The target is a bacterial prephenate dehydrogenase.

Target sequence: MPHSHLIEQLKENLQLAYRQAIDADAKLDELKKAGHGKFTTIFTQDEGFTSRSNRFGPYVQELADEMTKLPRQGDGLAPALESFVRKLGVLLQTLQAFKSQAK

Starting antibody Fv, with each chain numbered sequentially: VH: EVQLVQSGAEVKKPGESLKISCKGSGYTTFRVYVGWVRQMPGKGLEWMGIIHLQIGHTRYSPSFQGQVTISADKSITTAYLQWSSLKASDTAMYYCARYKGLKVAYFDHWGQGTLVTVSS VL: DIVMTQTPLSSPVTLGQPASISCRSSQSLLVEVGNNLLYWLQQRPGQPPRLLIYQADSRFSGVPDRFSGSGAGTDFTLKISRVEAEDVGVYYCMQTVQDPWTFGGGTKVEIK

Computed backbone of the complex, before any changes:
């Protein structure tokens, strides 16, 4: 499978994560106003993220920045894609779990 | 209900290997960590390290780096603590504990402990 | 390493009277997102530890309201408003700000 197809799929999933993060962060604001806000950092270095935030937006931005920095080809591309795919997957799964719990 | 059930007590001799287990139930491995804590006889608690059950990434206390191996089998929600060559100074109670990434409480559930006795 | 210092080492208390346990850290436990990553554990005789208080001042599920936590930064306190027989044990503070995660040396609460 060519990398260009995978990269386009990842871009689509990143756009989904961006939209879901807006909604999740708005819900976090509602929960904080209601007195339920003791949320710590959402993701950790174990999950590959360097941002330290109790909001989803900064983590989506981290992945967006990494997408723009992907090597076009060569030895660095495959490990960068593997890392990106894993981080985006964890982000999307967490956003979906949060949406289910917040209903 | 969340439960952590550890393997039974062990009596070993110096130089022997050992692998003890911590089996979880009532939760999935999604964004769950399991940590290991040592308590030497009559002493306090020591953090040995932690493993992310979903991803498999481990972090060790410097005091235990290279001394033990932490691993997991996520298909059965089980973490392991392993020695390749036990010393008498490894005699202690070993606890596992878990937490989830979004949960605000760290080490919210603990196993019952595994007593390891190493004597010549 | 963040050093966690508990006082007192032993707290003999008359049944029904208050107990107060101090925990001081060598570095601030307040993280960028505004939380204090300080936890209180109870270990009853012959039992594993259990979580009492998370993030300095929040009671964990099922913990009686006679237990309360307070403090911020480097100075934290666990209070038991009226000690009961079941409160006998060793109490530990714990930080998760940085690796290695570290515990205080423990405070033994006992009935005199």
């Amino acid at each position: 499978m060519p990398h260009s197809h995978l990269i386009e799929q990842l871009k689509e999933n990143l756009q989904l994560a961006y939209r879901q993060a807006i909604d999740a962060d708005a819900k976090l604001d509602e929960l904080k106003k209601a007195g339920h806000g003791k949320f710590t950092t959402i993701f950790t270095q174990d999950e590959g993220f360097t941002s330290r935030s109790n909001r989803f937006g900064p983590y989506v931005q981290e992945l967006a920045d990494e997408m723009t920095k992907l090597p076009r080809q060569g030895d660095g591309l495959a490990p960068a894609l593997e890392s990106f795919v894993r981080k985006l997957g964890v982000l999307l799964q967490t956003l979906q779990a949060f949406k289910s719990q917040a209903k | 209900e969340v439960q952590l059930v550890q393997s039974g007590a062990e009596v070993k001799k110096p130089g022997e290997s050992l692998k003890i287990s911590c089996k979880g139930s009532g939760y999935t491995t999604f964004r769950v960590y399991v940590g290991w804590v040592r308590q030497m006889p009559g002493k306090g608690l020591e953090w040995m390290g932690i493993i992310h059950l979903q991803i498999g990434h481990t972090r060790y206390s410097p005091s235990f780096q290279g001394q033990v191996t932490i691993s997991a089998d996520k298909s059965i929600t089980t973490a392991y603590l392993q020695w390749s060559s036990l010393k008498a100074s490894d005699t202690a109670m070993y606890y596992c504990a878990r937490y989830k990434g979004l949960k605000v409480a760290y080490f919210d559930h603990w196993g019952q402990g595994t007593l390891v006795t190493v004597s010549s | 390493d963040i050093v966690m210092t508990q006082t007192p080492l032993s707290s003999p208390v008359t049944l029904g009277q208050p107990a107060s346990i101090s925990c001081r850290s060598s570095q601030s436990l307040l993280v960028e997102v505004g939380n204090n990553l300080l936890y209180w554990l109870q270990q009853r005789p012959g039992q594993p530890p259990r979580l009492l208080i998370y993030q300095a001042d929040s009671r964990f599920s099922g913990v009686p309201d006679r237990f309360s936590g307070s403090g911020a930064g480097t100075d934290f306190t666990l209070k038991i408003s009226r000690v009961e027989a079941e409160d006998v044990g060793v109490y530990y503070c714990m930080q998760t700000v940085q690796d290695p995660w570290t515990f205080g040396g423990g405070t033994k609460v006992e009935i005199k």

All structures and outcomes here are computed predictions, and none has been checked by experiment.

## Variant 1: heavy R31H

Heavy R31, in CDR-H1, forms a salt bridge with target E47, hydrogen-bonds to the backbone of target I42 and lies against target F43 and T94. Once R31H is made, the antibody is predicted to bind more loosely than the starting design.

The variant cannot be placed on the target with confidence, so its contacts are unknown. Histidine is shorter and mostly neutral, and probably cannot match arginine's reach or charge. We keep R31.

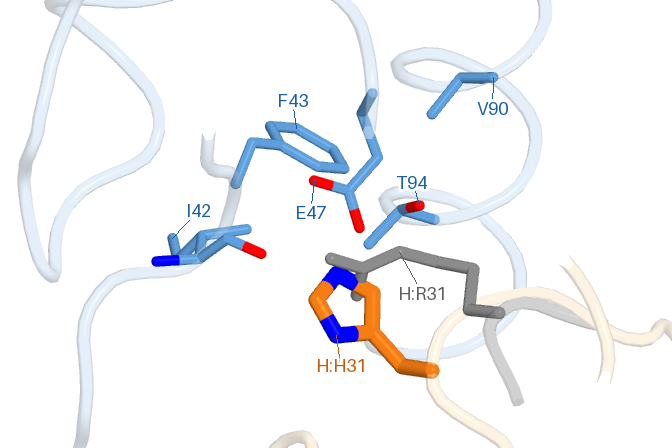
Heavy R31H beside target I42, F43, E47, V90 and T94, with the old side chain in gray, the new one in orange and target residues in blue. In every panel, a dashed line is a polar contact in that particular model; only those that persist from model to model count as bonds in the text.

## Variant 2: heavy F30R

Next door, heavy F30 rests its ring on target Q93 and T94, both in a helix. For F30R, we'd expect weaker binding than for the starting design.

No reliable binding geometry emerges. A flat, nonpolar ring may cover this helix surface better than a flexible, charged side chain can, and F30 stays.

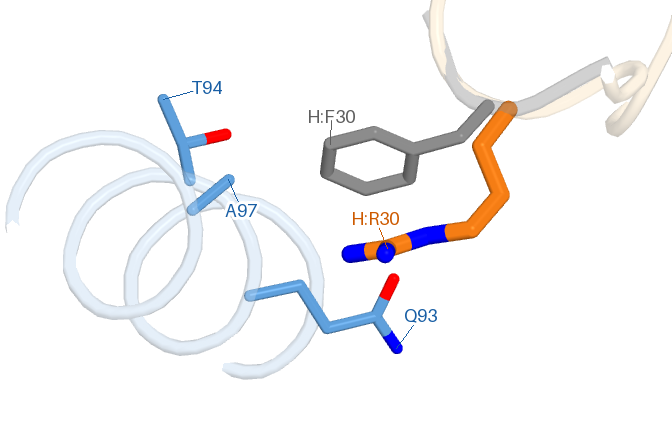
Heavy F30R, overlaid on the earlier design's pose, near target Q93, T94 and A97.

## Variant 3: heavy I55H

Heavy I55, in CDR-H2, leans against target E47. In the predictions, the I55H variant seems to bind less strongly than the starting design.

Its placement is too uncertain to read contacts from. One possibility is that a polar ring is more costly to bury here than a hydrocarbon side chain. The starting design remains the best design so far.

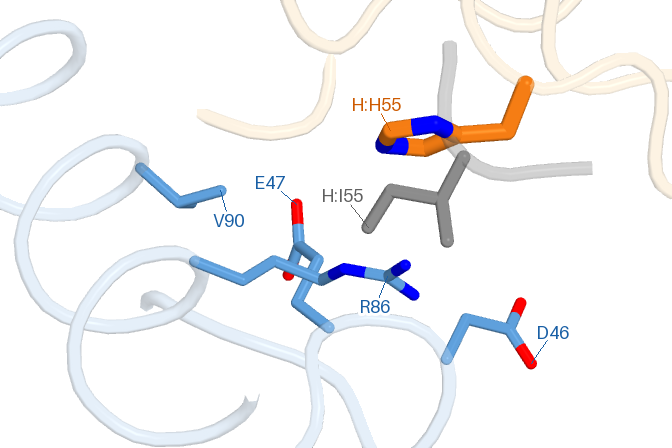
Heavy I55H among target D46, E47, R86 and V90.

## Variant 4: heavy K103L

Heavy K103, in CDR-H3, only grazes target T40. What K103L does is boost predicted binding, and we carry it forward.

The leucine nestles against target L28, F39 and F98, and its backbone hydrogen-bonds to that of target T40. Heavy L102 gains contact with target Q101, while heavy V104 loses target K38 and light V33 loses target T41. The likely lesson is that a hydrophobic patch lies within reach of this position, and a charged lysine is poorly suited to it.

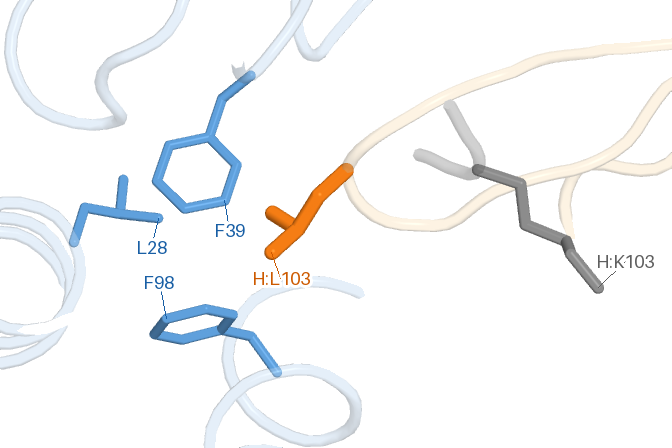
Heavy K103L, with the old binder overlaid on the new pose, near target L28, F39 and F98.

## Variant 5: heavy L102G

Heavy L102 now lies against target F98 and Q101. Once L102G removes its side chain, the antibody is predicted to bind more loosely than the best design so far.

Glycine merely brushes target T40, T41 and I42. A few packing contacts appear elsewhere, but light N35 and Q55 lose hydrogen bonds to the target backbone. Lost nonpolar surface and a floppier loop could both contribute, and we keep L102.

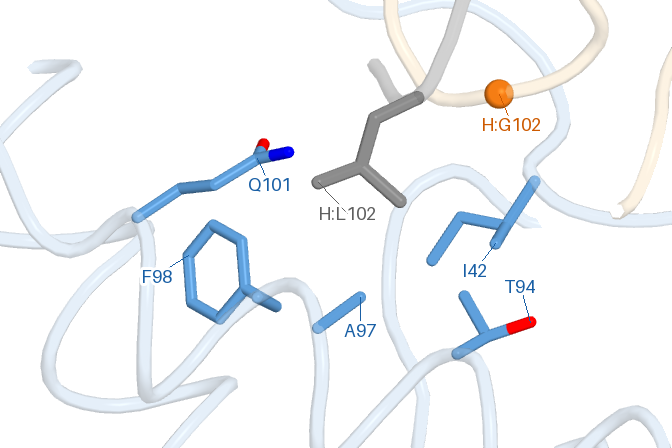
Heavy L102G with target I42, T94, A97, F98 and Q101.

## Variant 6: heavy R59N/light N35Y

Heavy R59, in CDR-H2, forms a salt bridge with target D46. Light N35, in CDR-L1, touches target K38 and hydrogen-bonds to the backbone of target F39. For R59N/N35Y, we'd expect binding to be far weaker than for the best design so far.

There is no trustworthy structure to inspect. One edit removes a charge pair and the other puts a bulky ring near the target backbone, but this variant cannot separate their effects. Neither is kept.

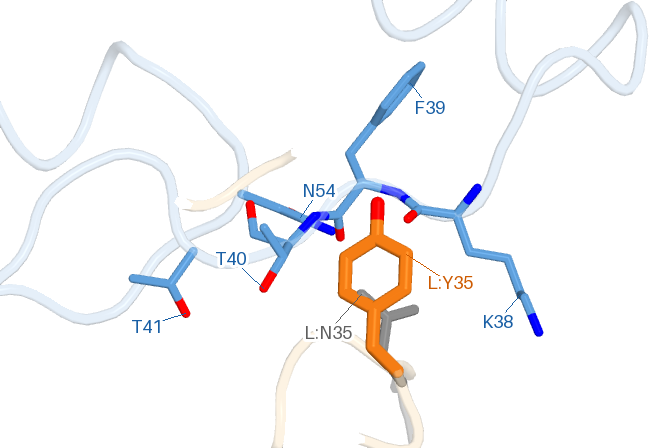
Light N35Y, overlaid on the earlier design's pose, near target K38, F39, T40, T41 and N54.

## Variant 7: heavy I55F/H57T

In CDR-H2, heavy I55 contacts target E47, while heavy H57 touches target D46 and hydrogen-bonds to its backbone. It seems from the predictions that I55F/H57T binds more strongly than the best design so far, so both edits go forward.

Heavy F55 keeps target E47 and also reaches target R86 and V90. The smaller heavy T57 preserves both of histidine's interactions. The ring's wider coverage is a plausible benefit, although this comparison credits only the pair.

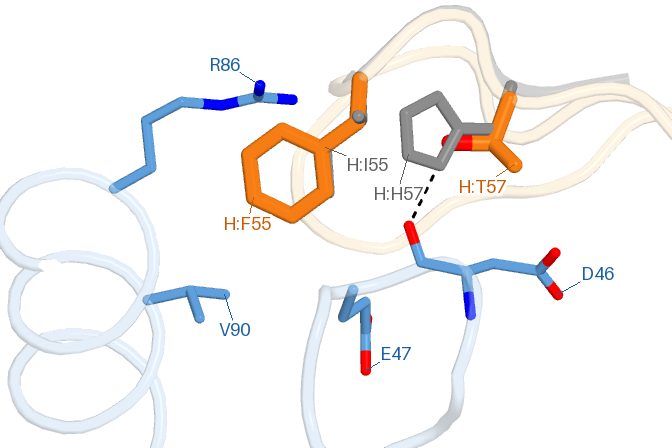
Heavy I55F/H57T beside target D46, E47, R86 and V90.

## Variant 8: heavy G101H

Heavy G101, in CDR-H3, has no consistent contact with the target. G101H basically leaves predicted binding as it is.

The histidine touches target T40 and T44 and hydrogen-bonds to target T41. However, heavy L102 loses target F98, heavy L103 loses target L28, and light Q55 no longer packs against target K38. Gains and losses appear to cancel, which is why an edit's neighbors always deserve a look. We keep glycine.

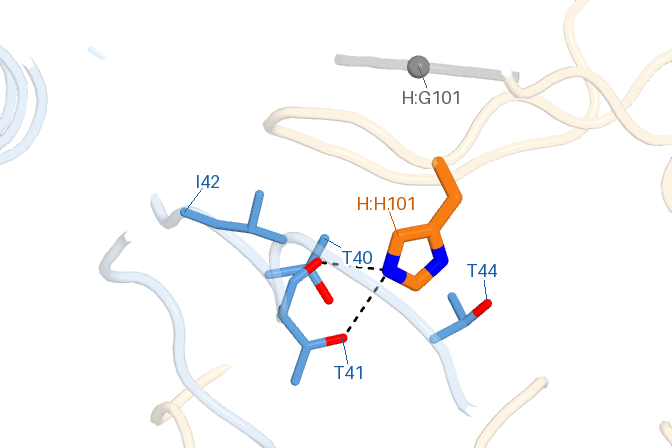
Heavy G101H next to target T40, T41, I42 and T44.

## Variant 9: heavy Q54E/light Q55E

Heavy Q54, in CDR-H2, only skims target V90 and Q93. Light Q55, in CDR-L2, sits against target K38 and shares backbone hydrogen bonds with it. Once both become glutamate, the antibody is predicted to bind far more loosely than the best design so far.

The modelled complex is unreliable, so contacts cannot explain the drop. Either new charge might be costly to bury, and glutamate lacks glutamine's side-chain hydrogen-bond donor. Both glutamines stay.

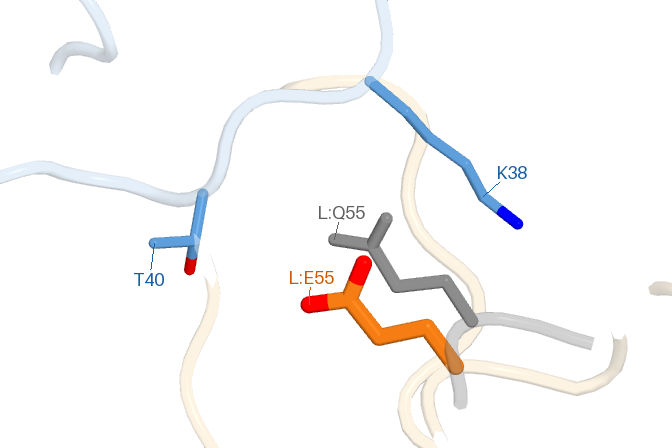
Light Q55E beside target K38 and T40.

## Variant 10: heavy L103I

Heavy L103 occupies the patch formed by target L28, F39 and F98, with its backbone bonded to target T40. For L103I, we'd expect binding on par with the best design so far.

Isoleucine retains all these contacts, and heavy L102 picks up target A97. The patch apparently tolerates a differently branched hydrocarbon. With no clear gain, leucine stays.

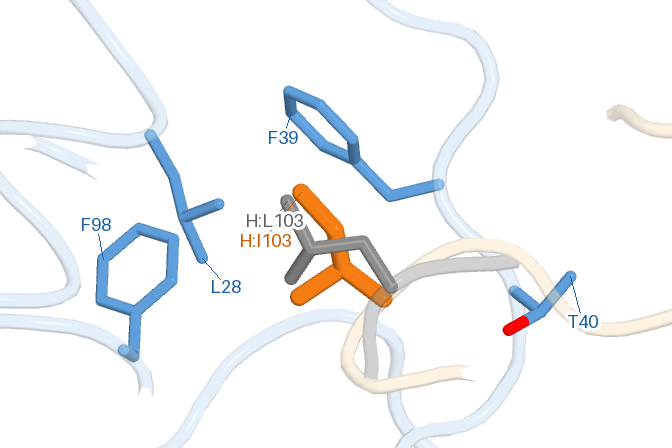
Heavy L103I with target L28, F39, T40 and F98.

## Variant 11: heavy R59N

Here heavy R59, the salt-bridge partner of target D46, is edited alone. As modelled, R59N seems to bind far less strongly than the best design so far.

Asparagine makes no lasting contact. Heavy T57 also loses its hold on target D46, and heavy R31 loses target T94, suggesting that the salt bridge steadies the surrounding interface. This edit could account for variant 6, though that leaves the effect of light N35Y unknown. We keep R59.

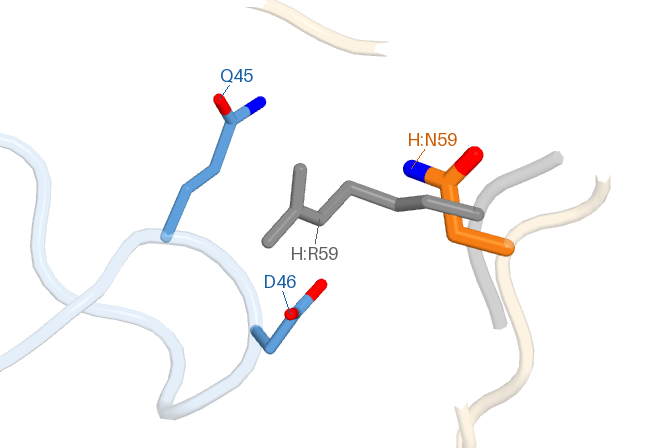
Heavy R59N near target Q45 and D46.

## Variant 12: heavy F55H

Heavy F55 spans target E47, R86 and V90. What F55H does is sharply reduce predicted binding, so phenylalanine stays.

The variant settles into no dependable pose. Histidine has now fared worse than both isoleucine and phenylalanine here, which suggests that this position needs hydrophobic character more than it needs a ring.

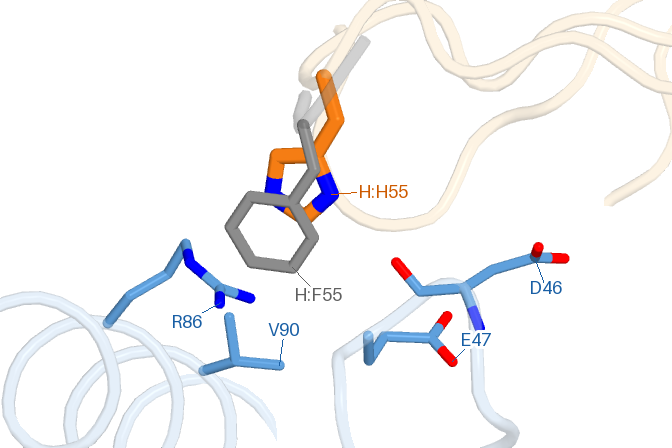
Heavy F55H among target D46, E47, R86 and V90.

## Variant 13: light V31D

Light V31, in CDR-L1, makes no stable contact with the target. Once V31D is adopted, the antibody is predicted to bind more tightly, and this becomes the best design so far.

The aspartate itself hardly reaches target T40. Its neighbor, light E32, now lies against target R52 and restores a salt bridge seen in the starting design. The benefit may therefore be indirect, through the loop's shape or extra negative charge near that arginine.

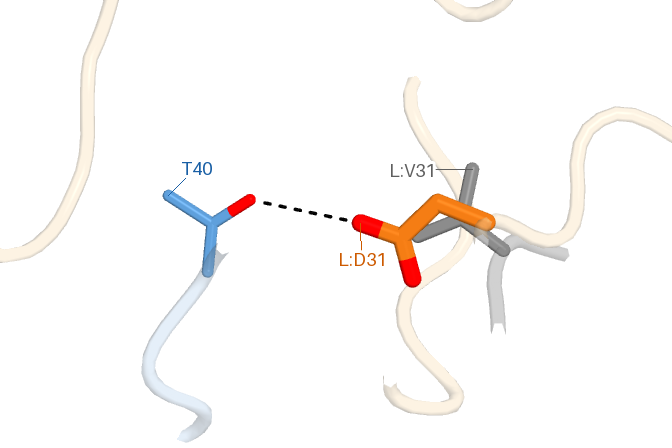
Light V31D near target T40.

## Variant 14: heavy L103V

This edit shortens heavy L103, which contacts target L28, F39 and F98. For L103V, we'd expect about the same binding as for the best design so far.

Valine gives up target L28, keeps target F39 and F98, and adds target I42 and F56. The backbone bond to target T40 survives, and heavy L102 gains target A97. The patch seems able to accommodate several aliphatic shapes. We stay with leucine.

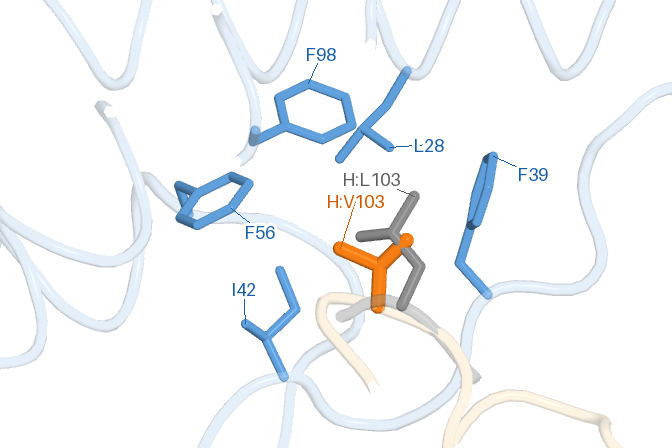
Heavy L103V with target L28, F39, I42, F56 and F98.

## Variant 15: heavy R31Q

Heavy R31 pairs with target E47, bonds to the backbone of target I42 and runs along target F43, V90 and T94. In the predictions, R31Q seems to bind far less strongly than the best design so far.

Glutamine retains only target F43. Heavy Y33 trades its hydrogen bond to target T44 for one to target E47, heavy Q54 bonds to target Q93, and heavy H52 loses packing against target D46 and E47. As with histidine, a polar side chain apparently cannot replace arginine's length and charge. R31 stays.

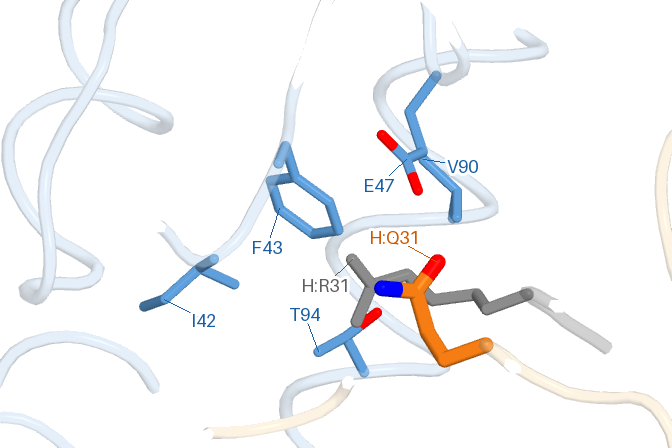
Heavy R31Q beside target I42, F43, E47, V90 and T94.

## Variant 16: heavy T57H

Heavy T57 presses against target D46 and hydrogen-bonds to its backbone, and T57H restores the starting residue. What the edit does is reduce predicted binding, so we keep threonine.

Histidine holds the hydrogen bond but loses the packing, perhaps because a compact side chain fits better beside heavy F55. This reversal indicates that threonine contributes to the pair from variant 7.

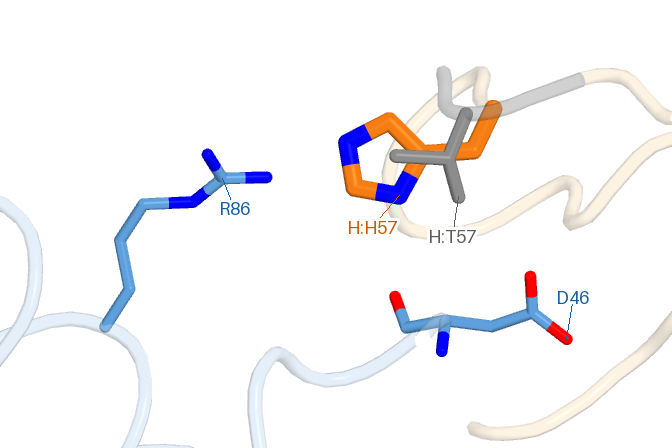
Heavy T57H near target D46 and R86.

## Variant 17: heavy L102G/light N35D

Heavy L102 covers target F98 and Q101, while light N35 touches target K38 and bonds to the backbone of target F39. Once L102G/N35D is made, the antibody is predicted to bind more loosely than the best design so far.

Glycine again makes only glancing contacts, and the aspartate shifts to target T40, bonding to its backbone. Heavy F30 and R31 both lose target T94, despite some new packing elsewhere. L102G is unfavorable alone, so the result cannot be pinned on N35D. Neither edit is kept.

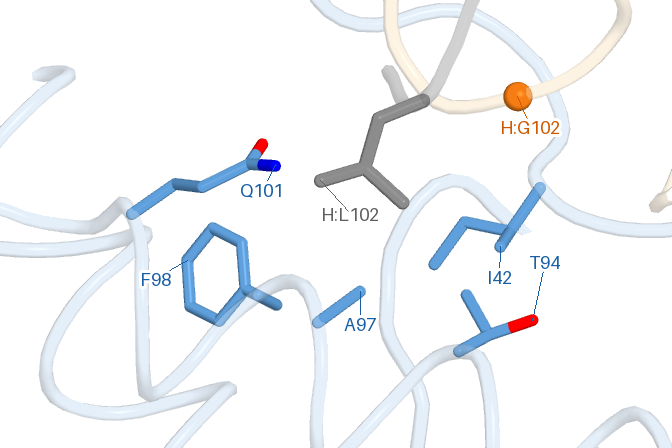
Heavy L102G beside target I42, T94, A97, F98 and Q101.

## What the predictions favor

The best design overall is variant 13, which carries heavy I55F/H57T/K103L and light V31D. It is predicted to bind far more strongly than the starting design, and its interface is modelled with confidence.

Final sequence: VH: EVQLVQSGAEVKKPGESLKISCKGSGYTTFRVYVGWVRQMPGKGLEWMGIIHLQFGTTRYSPSFQGQVTISADKSITTAYLQWSSLKASDTAMYYCARYKGLLVAYFDHWGQGTLVTVSS VL: DIVMTQTPLSSPVTLGQPASISCRSSQSLLDEVGNNLLYWLQQRPGQPPRLLIYQADSRFSGVPDRFSGSGAGTDFTLKISRVEAEDVGVYYCMQTVQDPWTFGGGTKVEIK

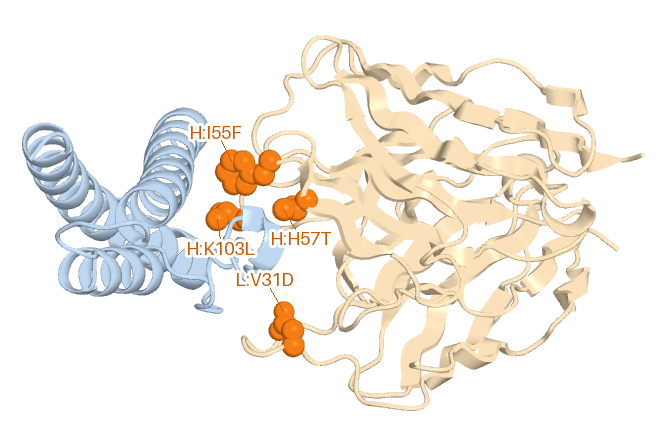
The whole final complex, with the target in pale blue, the binder in pale orange and the side chains of heavy I55F/H57T/K103L and light V31D as orange spheres.

The predictions favor long, positively charged side chains facing the target's acidic pair, with heavy R31 at target E47 and heavy R59 at target D46. Heavy Y33 and H52 add hydrogen bonds there, though neither is varied, and a compact threonine suits heavy position 57 when F55 is present.

Around this polar center, they favor hydrophobic side chains. These are heavy F30 on target Q93 and T94, heavy F55 toward target R86 and V90, and heavy L102 on target F98 and Q101. At heavy position 103, leucine, isoleucine and valine serve about equally against target F39 and F98.

On the light chain, they favor aspartate at position 31, beside the E32 that pairs with target R52. Light N35, Q55 and D57 supply polar contacts around target K38 and F39.

The predictions argue against shorter, neutral replacements for either arginine, and against heavy R30, H55, G102 or K103. Light N35Y, light N35D and the two glutamine-to-glutamate edits fare poorly in combinations, so their individual effects remain open. An added contact is most likely to help when the neighboring residues keep their hold on the target's hydrophobic patch.